Scientist: The target is epidermal growth factor receptor substrate 15-like 1 from Paramuricea clavata, possibly a single domain: MAVSNTTTSLSQLSSGHSALYDNYWRQADVTGSGQLGAEDAARFLKRSSLSDSVLHEIWKLANPLGKSHLDKQGFYVALRLIANAQNGKEVSLLHIASPGPAPNLGEMKISSAVPPLAGDSMGWLIQVSPIYS

The starting nanobody, numbered sequentially along its chain, is: QVQLQESGGGLVQPGGSLRLSCAASGSISDIFLIGWYRQAPGKQREPVAISYIGGTTYYAEPVKGRFTISRDNAQNKVYLQMNSLKPEDTAVYYCWLLEQGQTDESWGQGTQVTVSS

Predicted complex (target, then binder):
Amino acid sequence: MAVSNTTTSLSQLSSGHSALYDNYWRQADVTGSGQLGAEDAARFLKRSSLSDSVLHEIWKLANPLGKSHLDKQGFYVALRLIANAQNGKEVSLLHIASPGPAPNLGEMKISSAVPPLAGDSMGWLIQVSPIYS
Amino acid sequence: QVQLQESGGGLVQPGGSLRLSCAASGSISDIFLIGWYRQAPGKQREPVAISYIGGTTYYAEPVKGRFTISRDNAQNKVYLQMNSLKPEDTAVYYCWLLEQGQTDESWGQGTQVTVSS
């Protein structure tokens, strides 16, 4: 690969933030099943403080086949998009392989539980998924 | 572990066309994301075009309307048709992909495109 050091954000979806990405995944995937259900995903991603409409767009891009769950890859894609949105950048897959900032969904934790959000944690997900209506 | 090999780069005059090809060592029908990046001398690598598993394509603003990404799933190839080339398009073009279920993308070695009179 003809790559300069300035563009070798480690050719990884986590863009050099692998410990943080893995920690967030472990917080979200409390059962360790490798699949994060839509309710748990919505609750966890809401920690970003992004608006429901932005999170809705992120979910669609991270889950293009419309599944009711995210695997680790989809979750990592969502984290990349969140990081860009939190930094005022366009929510777009175009930059998914570029160097990127760290997402902020709260502190790294050693916990088997996703912190609860208010009862509307599913609101932005319901807008795109009729199976919850 | 899909391996990528680009081809089709070269020297072309402004206003000309080139078609880049990227051969994958395995099936691309289940690839989550596949696309093209480029890096001009002294600049950071930047996205050009992507195609993802649902068939949707995205283009960077400088190339919209001039470049077209396409797939040939039967031959495991991805193409970048580049029309109306400008000197600003001079760069090394890299094919890349993210396999379904992976968190690390794969990159090709790059192919040089030079647009000069």

Colleague: All structures and binding outcomes here are computational predictions, not assay results.

Scientist: Before I order the first round's mutations, F to Y at position 32 and L to D at 98, do they hurt binding?

Colleague: Yes, predicted binding suffers badly, and no reliable pose emerges. The binder's F32, in CDR1, rests against target P64, Q73 and V77, and its L98, in CDR3, against target L13 and Q73. Adding polarity to these partly greasy contacts may be costly, but either mutation could be responsible.

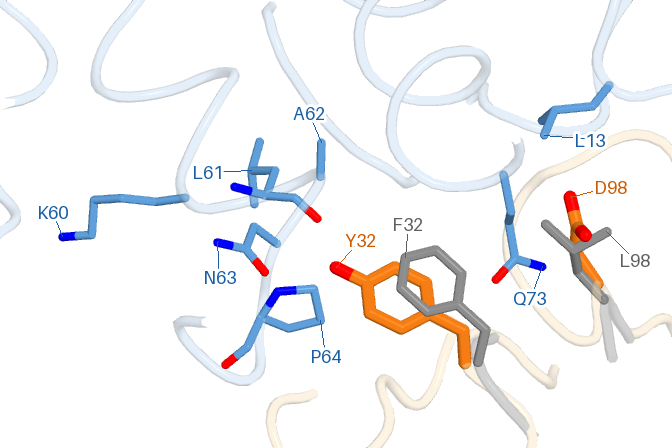
F to Y at 32 and L to D at 98 near target L13, P64 and Q73, with old side chains gray, new ones orange and the target blue. The close-ups each come from a single predicted structure, whose polar contacts are dashed; the text follows the consensus of the predictions, so the two can differ.

Scientist: Would you expect I to W at 50 and L to W at 98 to loosen the hold?

Colleague: Yes, the modelled hold is far looser, again without a dependable pose. In CDR2, I50 meets target L93 and L94. Tryptophan is also hydrophobic, so excess bulk at either site is a plausible cause.

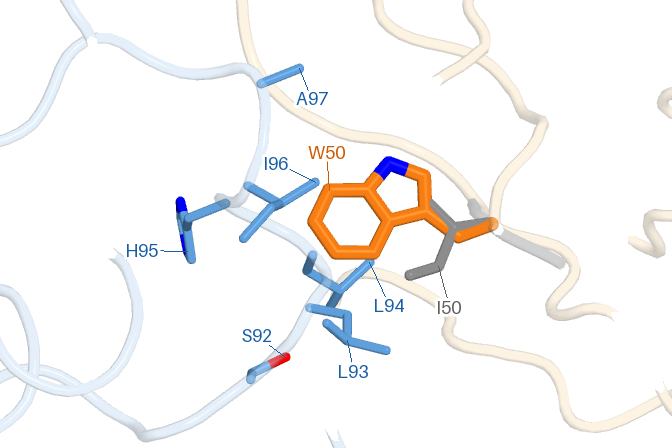
I to W at 50 beside target L93 and L94.

Scientist: Would E to R at 99 and Q to G at 100 tighten or loosen the grip?

Colleague: Loosen it, by prediction. In CDR3, E99 hydrogen-bonds through its backbone to target Q73, whereas arginine only grazes Q73 and S9. Position 100 skims Q73 either way. The pose shifts, costing the binder's framework Y37 its bonds to the backbone of target L94 and A97.

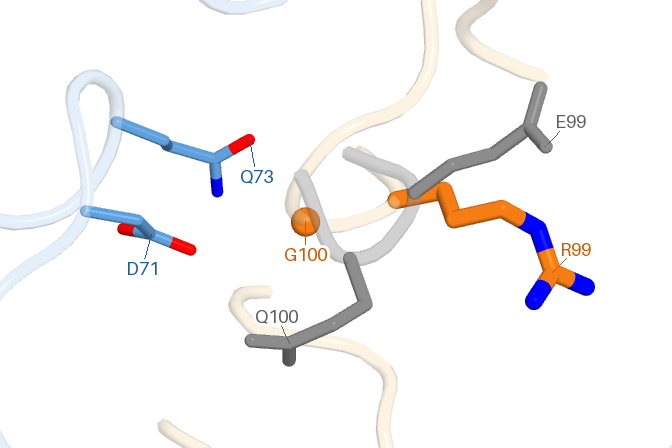
E to R at 99 and Q to G at 100 near target D71 and Q73.

Scientist: Before I order E to Y at 99 and D to G at 104, do they hurt binding?

Colleague: No, they improve predicted binding, and this becomes the running best. These CDR3 positions trade their contacts with target Q73 and Q12 for glancing ones with S9, T7 and T8. In the shifted pose, binder Y58 gains target L61 and S92, while binder Y37 loses hydrogen bonds. The contacts don't readily explain the gain.

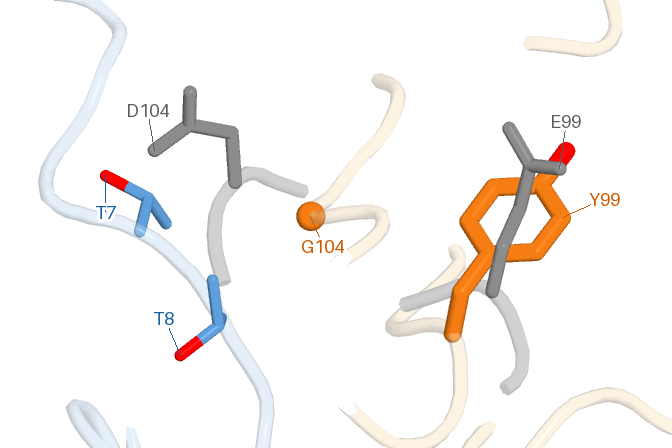
D to G at 104 and E to Y at 99, with target T7 and T8.

Scientist: Should L to E at 33 and T to L at 56 loosen the hold?

Colleague: Yes, greatly, with no trustworthy pose predicted. L33, in CDR1, lies against target L93 and I96, an unwelcoming place for a charge. T56, in CDR2, touches target L61, so its replacement could matter too.

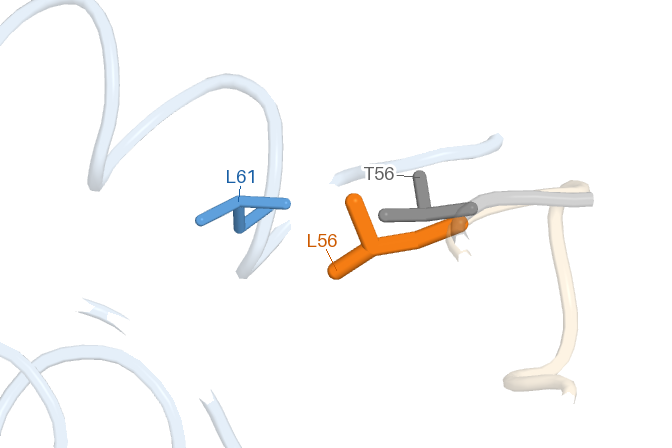
T to L at 56 beside target L61.

Scientist: Would T to L at 56, this time with Y to I at 58, tighten or loosen the grip?

Colleague: Loosen it sharply in the model, leaving the pose uncertain. Both CDR2 residues contact target L61, and Y58 also reaches target S92. Leucine at 56 is common to this round and the previous one, making it a suspect, though it never appears alone.

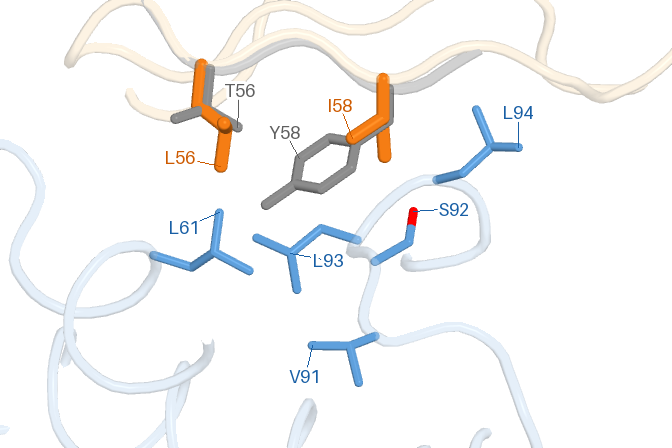
Y to I at 58 and T to L at 56 near target L61 and S92.

Scientist: Before I order G to N at 104, does it hurt binding?

Colleague: Yes, predicted binding suffers. Glycine brushes target T7 and T8, while asparagine brushes S11 and Q12 in a shifted pose. Binder Y58 loses target S92, yet binder Y37 and Y99 gain hydrogen bonds, so the contacts leave the decline unexplained.

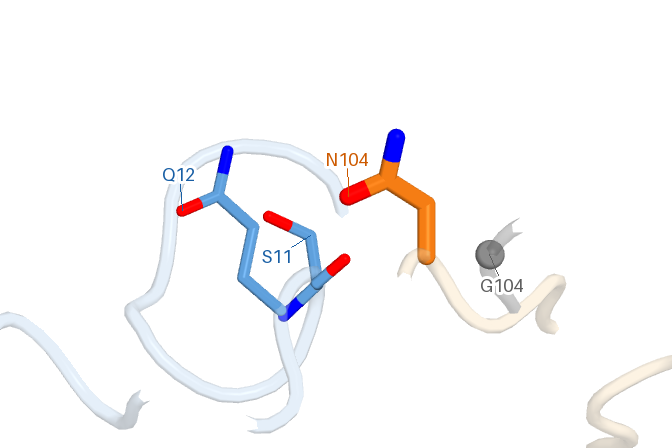
G to N at 104 near target S11 and Q12.

Scientist: Would you expect E to F at 105 to loosen the hold?

Colleague: No, the predicted hold is far tighter, giving a new running best. This CDR3 glutamate touches only target T7. Phenylalanine settles against target S11, Q12, L13, I96 and A97, and forms a backbone-to-backbone hydrogen bond with S11. As the pose shifts, binder Y37 regains bonds to target A97 and S98, although binder Y58 loses contacts. The ring probably covers hydrophobic surface that suits a carboxylate poorly.

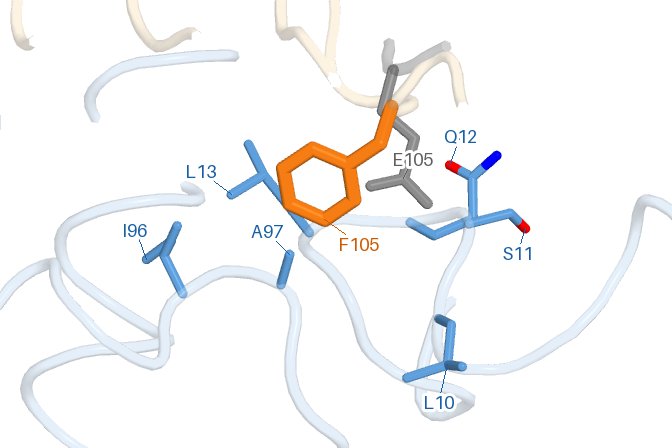
E to F at 105 among target S11, Q12, L13, I96 and A97.

Scientist: Would I to V at 34 tighten or loosen the grip?

Colleague: Likely neither, by prediction, so the running best stands. Neither CDR1 side chain keeps steady contact with the target, though binder Y37 loses some packing against target S98.

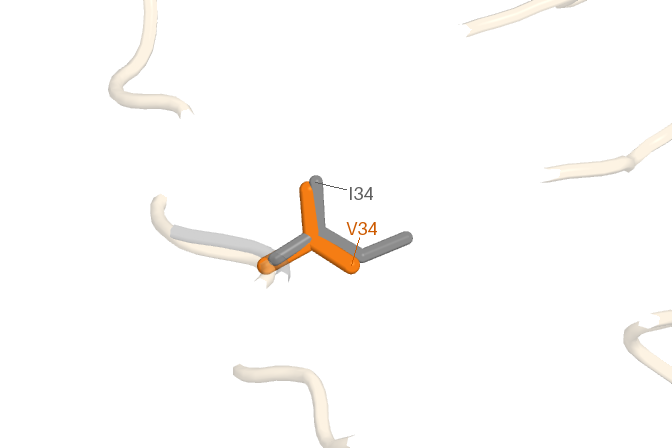
I to V at 34, with no target residue close enough to draw.

Scientist: Before I order Q to E at 100 and G to N at 101, do they hurt binding?

Colleague: Yes, predicted binding drops. In CDR3, position 101 keeps its backbone bond to target Q73, and 100 loses only a faint touch on target L65. Negative charge near target D71, or losing glycine's flexibility, might contribute, but the contacts don't settle it.

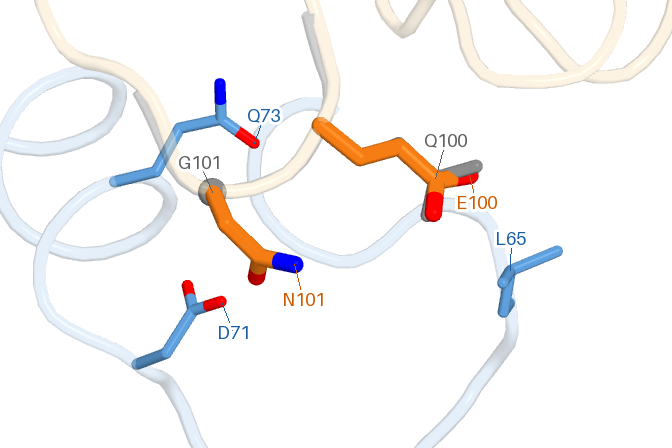
Q to E at 100 and G to N at 101 near target L65, D71 and Q73.

Scientist: Should Y to L at 99 and G to T at 101 loosen the hold?

Colleague: No, the computed hold is essentially unchanged, so neither is kept. Both positions still bond to target Q73 through their backbones, which probably explains the tolerance. Glycine at 101 appears dispensable.

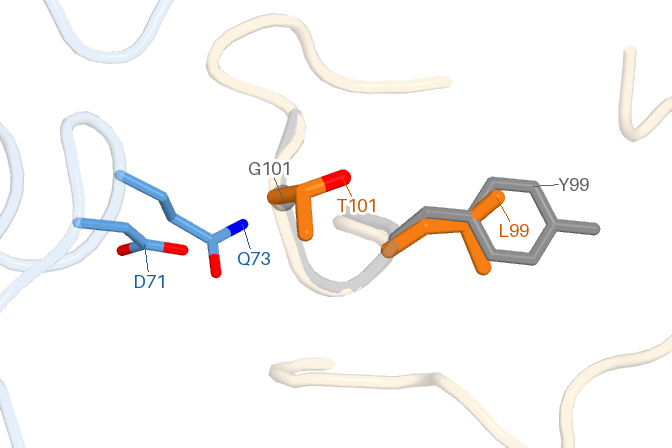
Y to L at 99 and G to T at 101 near target D71 and Q73.

Scientist: Would Y to L at 58 and F to Y at 105 tighten or loosen the grip?

Colleague: Neither, the prediction suggests, and the running best stays. Position 58 goes from skimming target L61 and L94 to resting against L93 and L94. Tyrosine at 105 keeps most of phenylalanine's contacts and hydrogen-bonds to the backbone of target I96, while binder Y52 loses its bond to target L61. Either ring seems to suit 105.

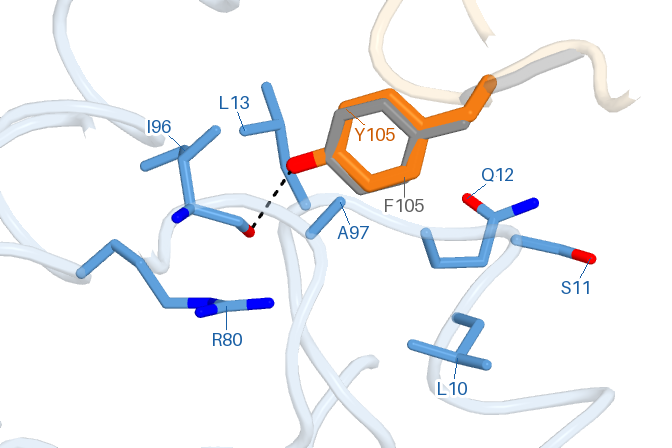
F to Y at 105 among target L10, S11, Q12, L13, I96 and A97.

Scientist: Before I order Y to D at 52 and G to S at 104, do they hurt binding?

Colleague: No, they are predicted to help, and both enter the running best. In CDR2, aspartate keeps target P64 but gives up tyrosine's contacts with L61 and L93, which binder Y58 picks up. Binder F32 loses target V77. Serine hydrogen-bonds to target Q12, which glycine only grazes. That bond may help, but the credit belongs to the pair.

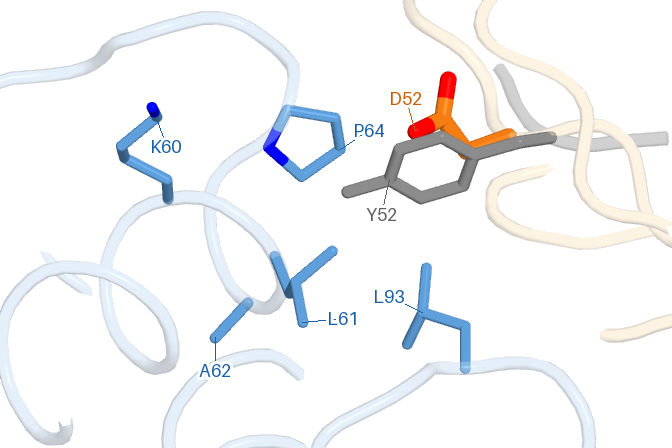
Y to D at 52 near target L61, P64 and L93.

Scientist: Would you expect L to I at 33 and G to W at 54 to loosen the hold?

Colleague: No, the modelled hold is about the same, so they are left out. Isoleucine keeps target L93 but loses I96. In CDR2, tryptophan lies against target P64 and L65, which glycine only brushes, and bonds to P64's backbone. Lost contacts at binder D52 and Y58 may offset that.

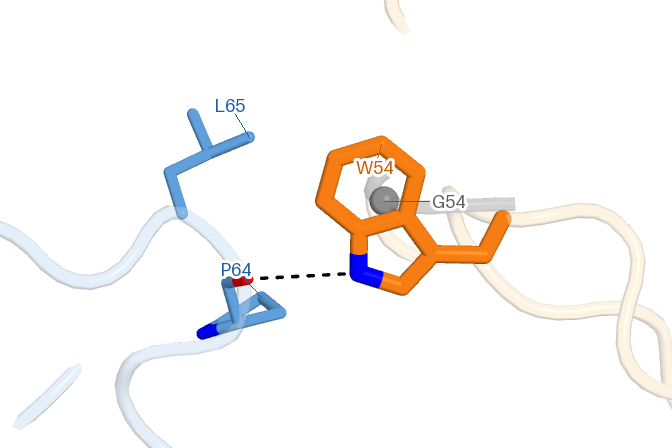
G to W at 54 beside target P64 and L65.

Scientist: Would G to V at 54 and Y to E at 99 tighten or loosen the grip?

Colleague: Neither is predicted, so nothing carries forward. Valine gains contact with target P64 as binder D52 loses it. Glutamate keeps the backbone bond to target Q73, suggesting that tyrosine is optional at 99.

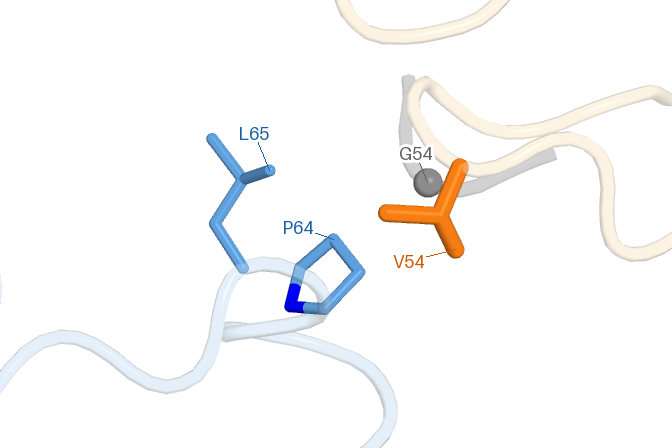
G to V at 54 beside target P64 and L65.

Scientist: Before I order G to D at 54 and L to P at 98, do they hurt binding?

Colleague: Yes, severely, with no credible pose predicted. Proline removes the leucine that meets target L13 and Q73 and may distort CDR3. Aspartate brings charge near target P64 and L65, so the blame can't be separated.

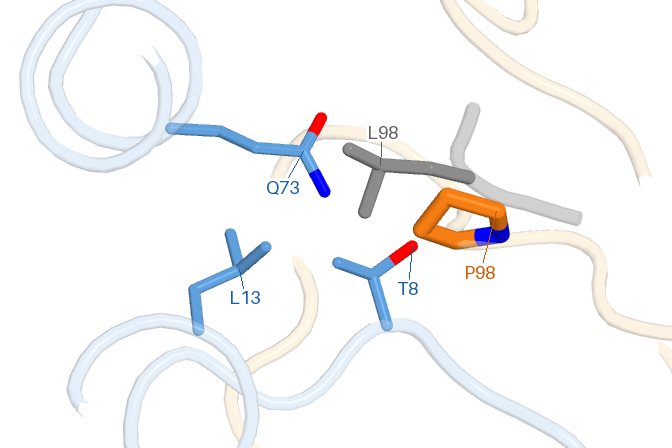
L to P at 98 near target T8, L13 and Q73.

Scientist: Should L to A at 33 and Y to A at 58 loosen the hold?

Colleague: No, the predicted hold barely changes, and the running best remains. Position 33 lets go of target L93 and I96, and 58 trades firm contact with L61, L93 and L94 for a light touch on S92 and L94. Binder F32 regains target V77, and binder D52 moves from target P64 to L93, perhaps compensating.

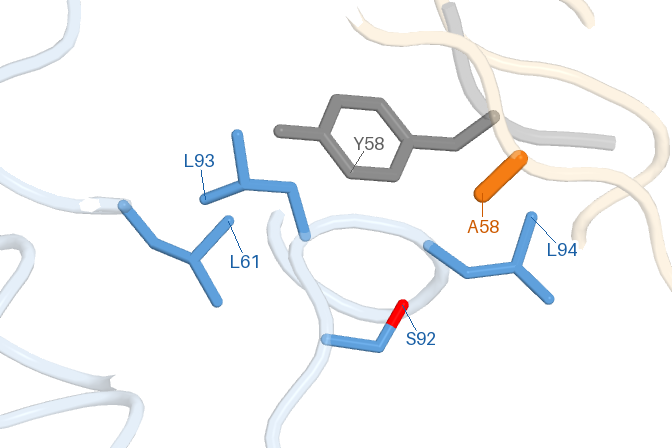
Y to A at 58 near target L61, S92, L93 and L94.

Scientist: Would G to Y at 54 and Y to G at 59 tighten or loosen the grip?

Colleague: Likely neither in the model, so they aren't adopted. Tyrosine at 54 rests on target P64 and bonds to its backbone, but binder D52 and Y58 lose contacts, much as with tryptophan. Position 59, also in CDR2, only skims target L94 either way.

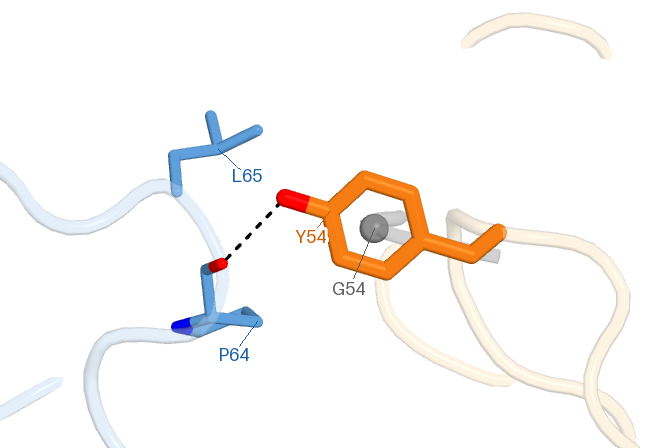
G to Y at 54 beside target P64 and L65.

Scientist: Which design is best overall?

Colleague: The one with D52, Y99, S104 and F105, which has a confidently modelled interface and far better predicted binding than the start: QVQLQESGGGLVQPGGSLRLSCAASGSISDIFLIGWYRQAPGKQREPVAISDIGGTTYYAEPVKGRFTISRDNAQNKVYLQMNSLKPEDTAVYYCWLLYQGQTSFSWGQGTQVTVSS

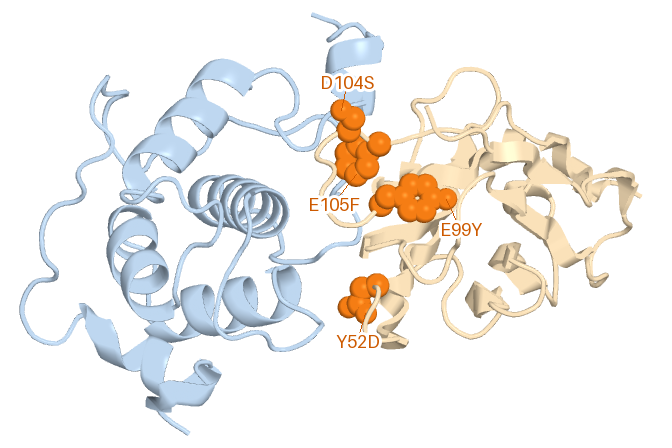
The final complex, with the target pale blue, the binder pale orange and side chains that differ from the start as orange spheres.

Scientist: What does this target want from a binder?

Colleague: The predictions most clearly favor an aromatic ring at binder position 105, against target L13, I96 and A97. They favor serine at 104, bonding to target Q12, together with aspartate at 52. The CDR3 backbone should stay placed to bond with target Q73, L13 and S11, with Y37 bonding to target A97 and S98. Hydrophobic binder residues carry much of the rest: F32 and I53 at target P64, P47 and I50 at target L94, W96 and W107 at target A97, and L98 at target L13.

Binder positions 33 and 58 tolerate alanine, and extra bulk at 54 brings no net predicted gain. The predictions disfavor asparagine at 104 and the pairs R99 with G100 and E100 with N101. They also argue for keeping L98 and T56, since every variant replacing either is predicted to bind far worse, though always alongside another mutation.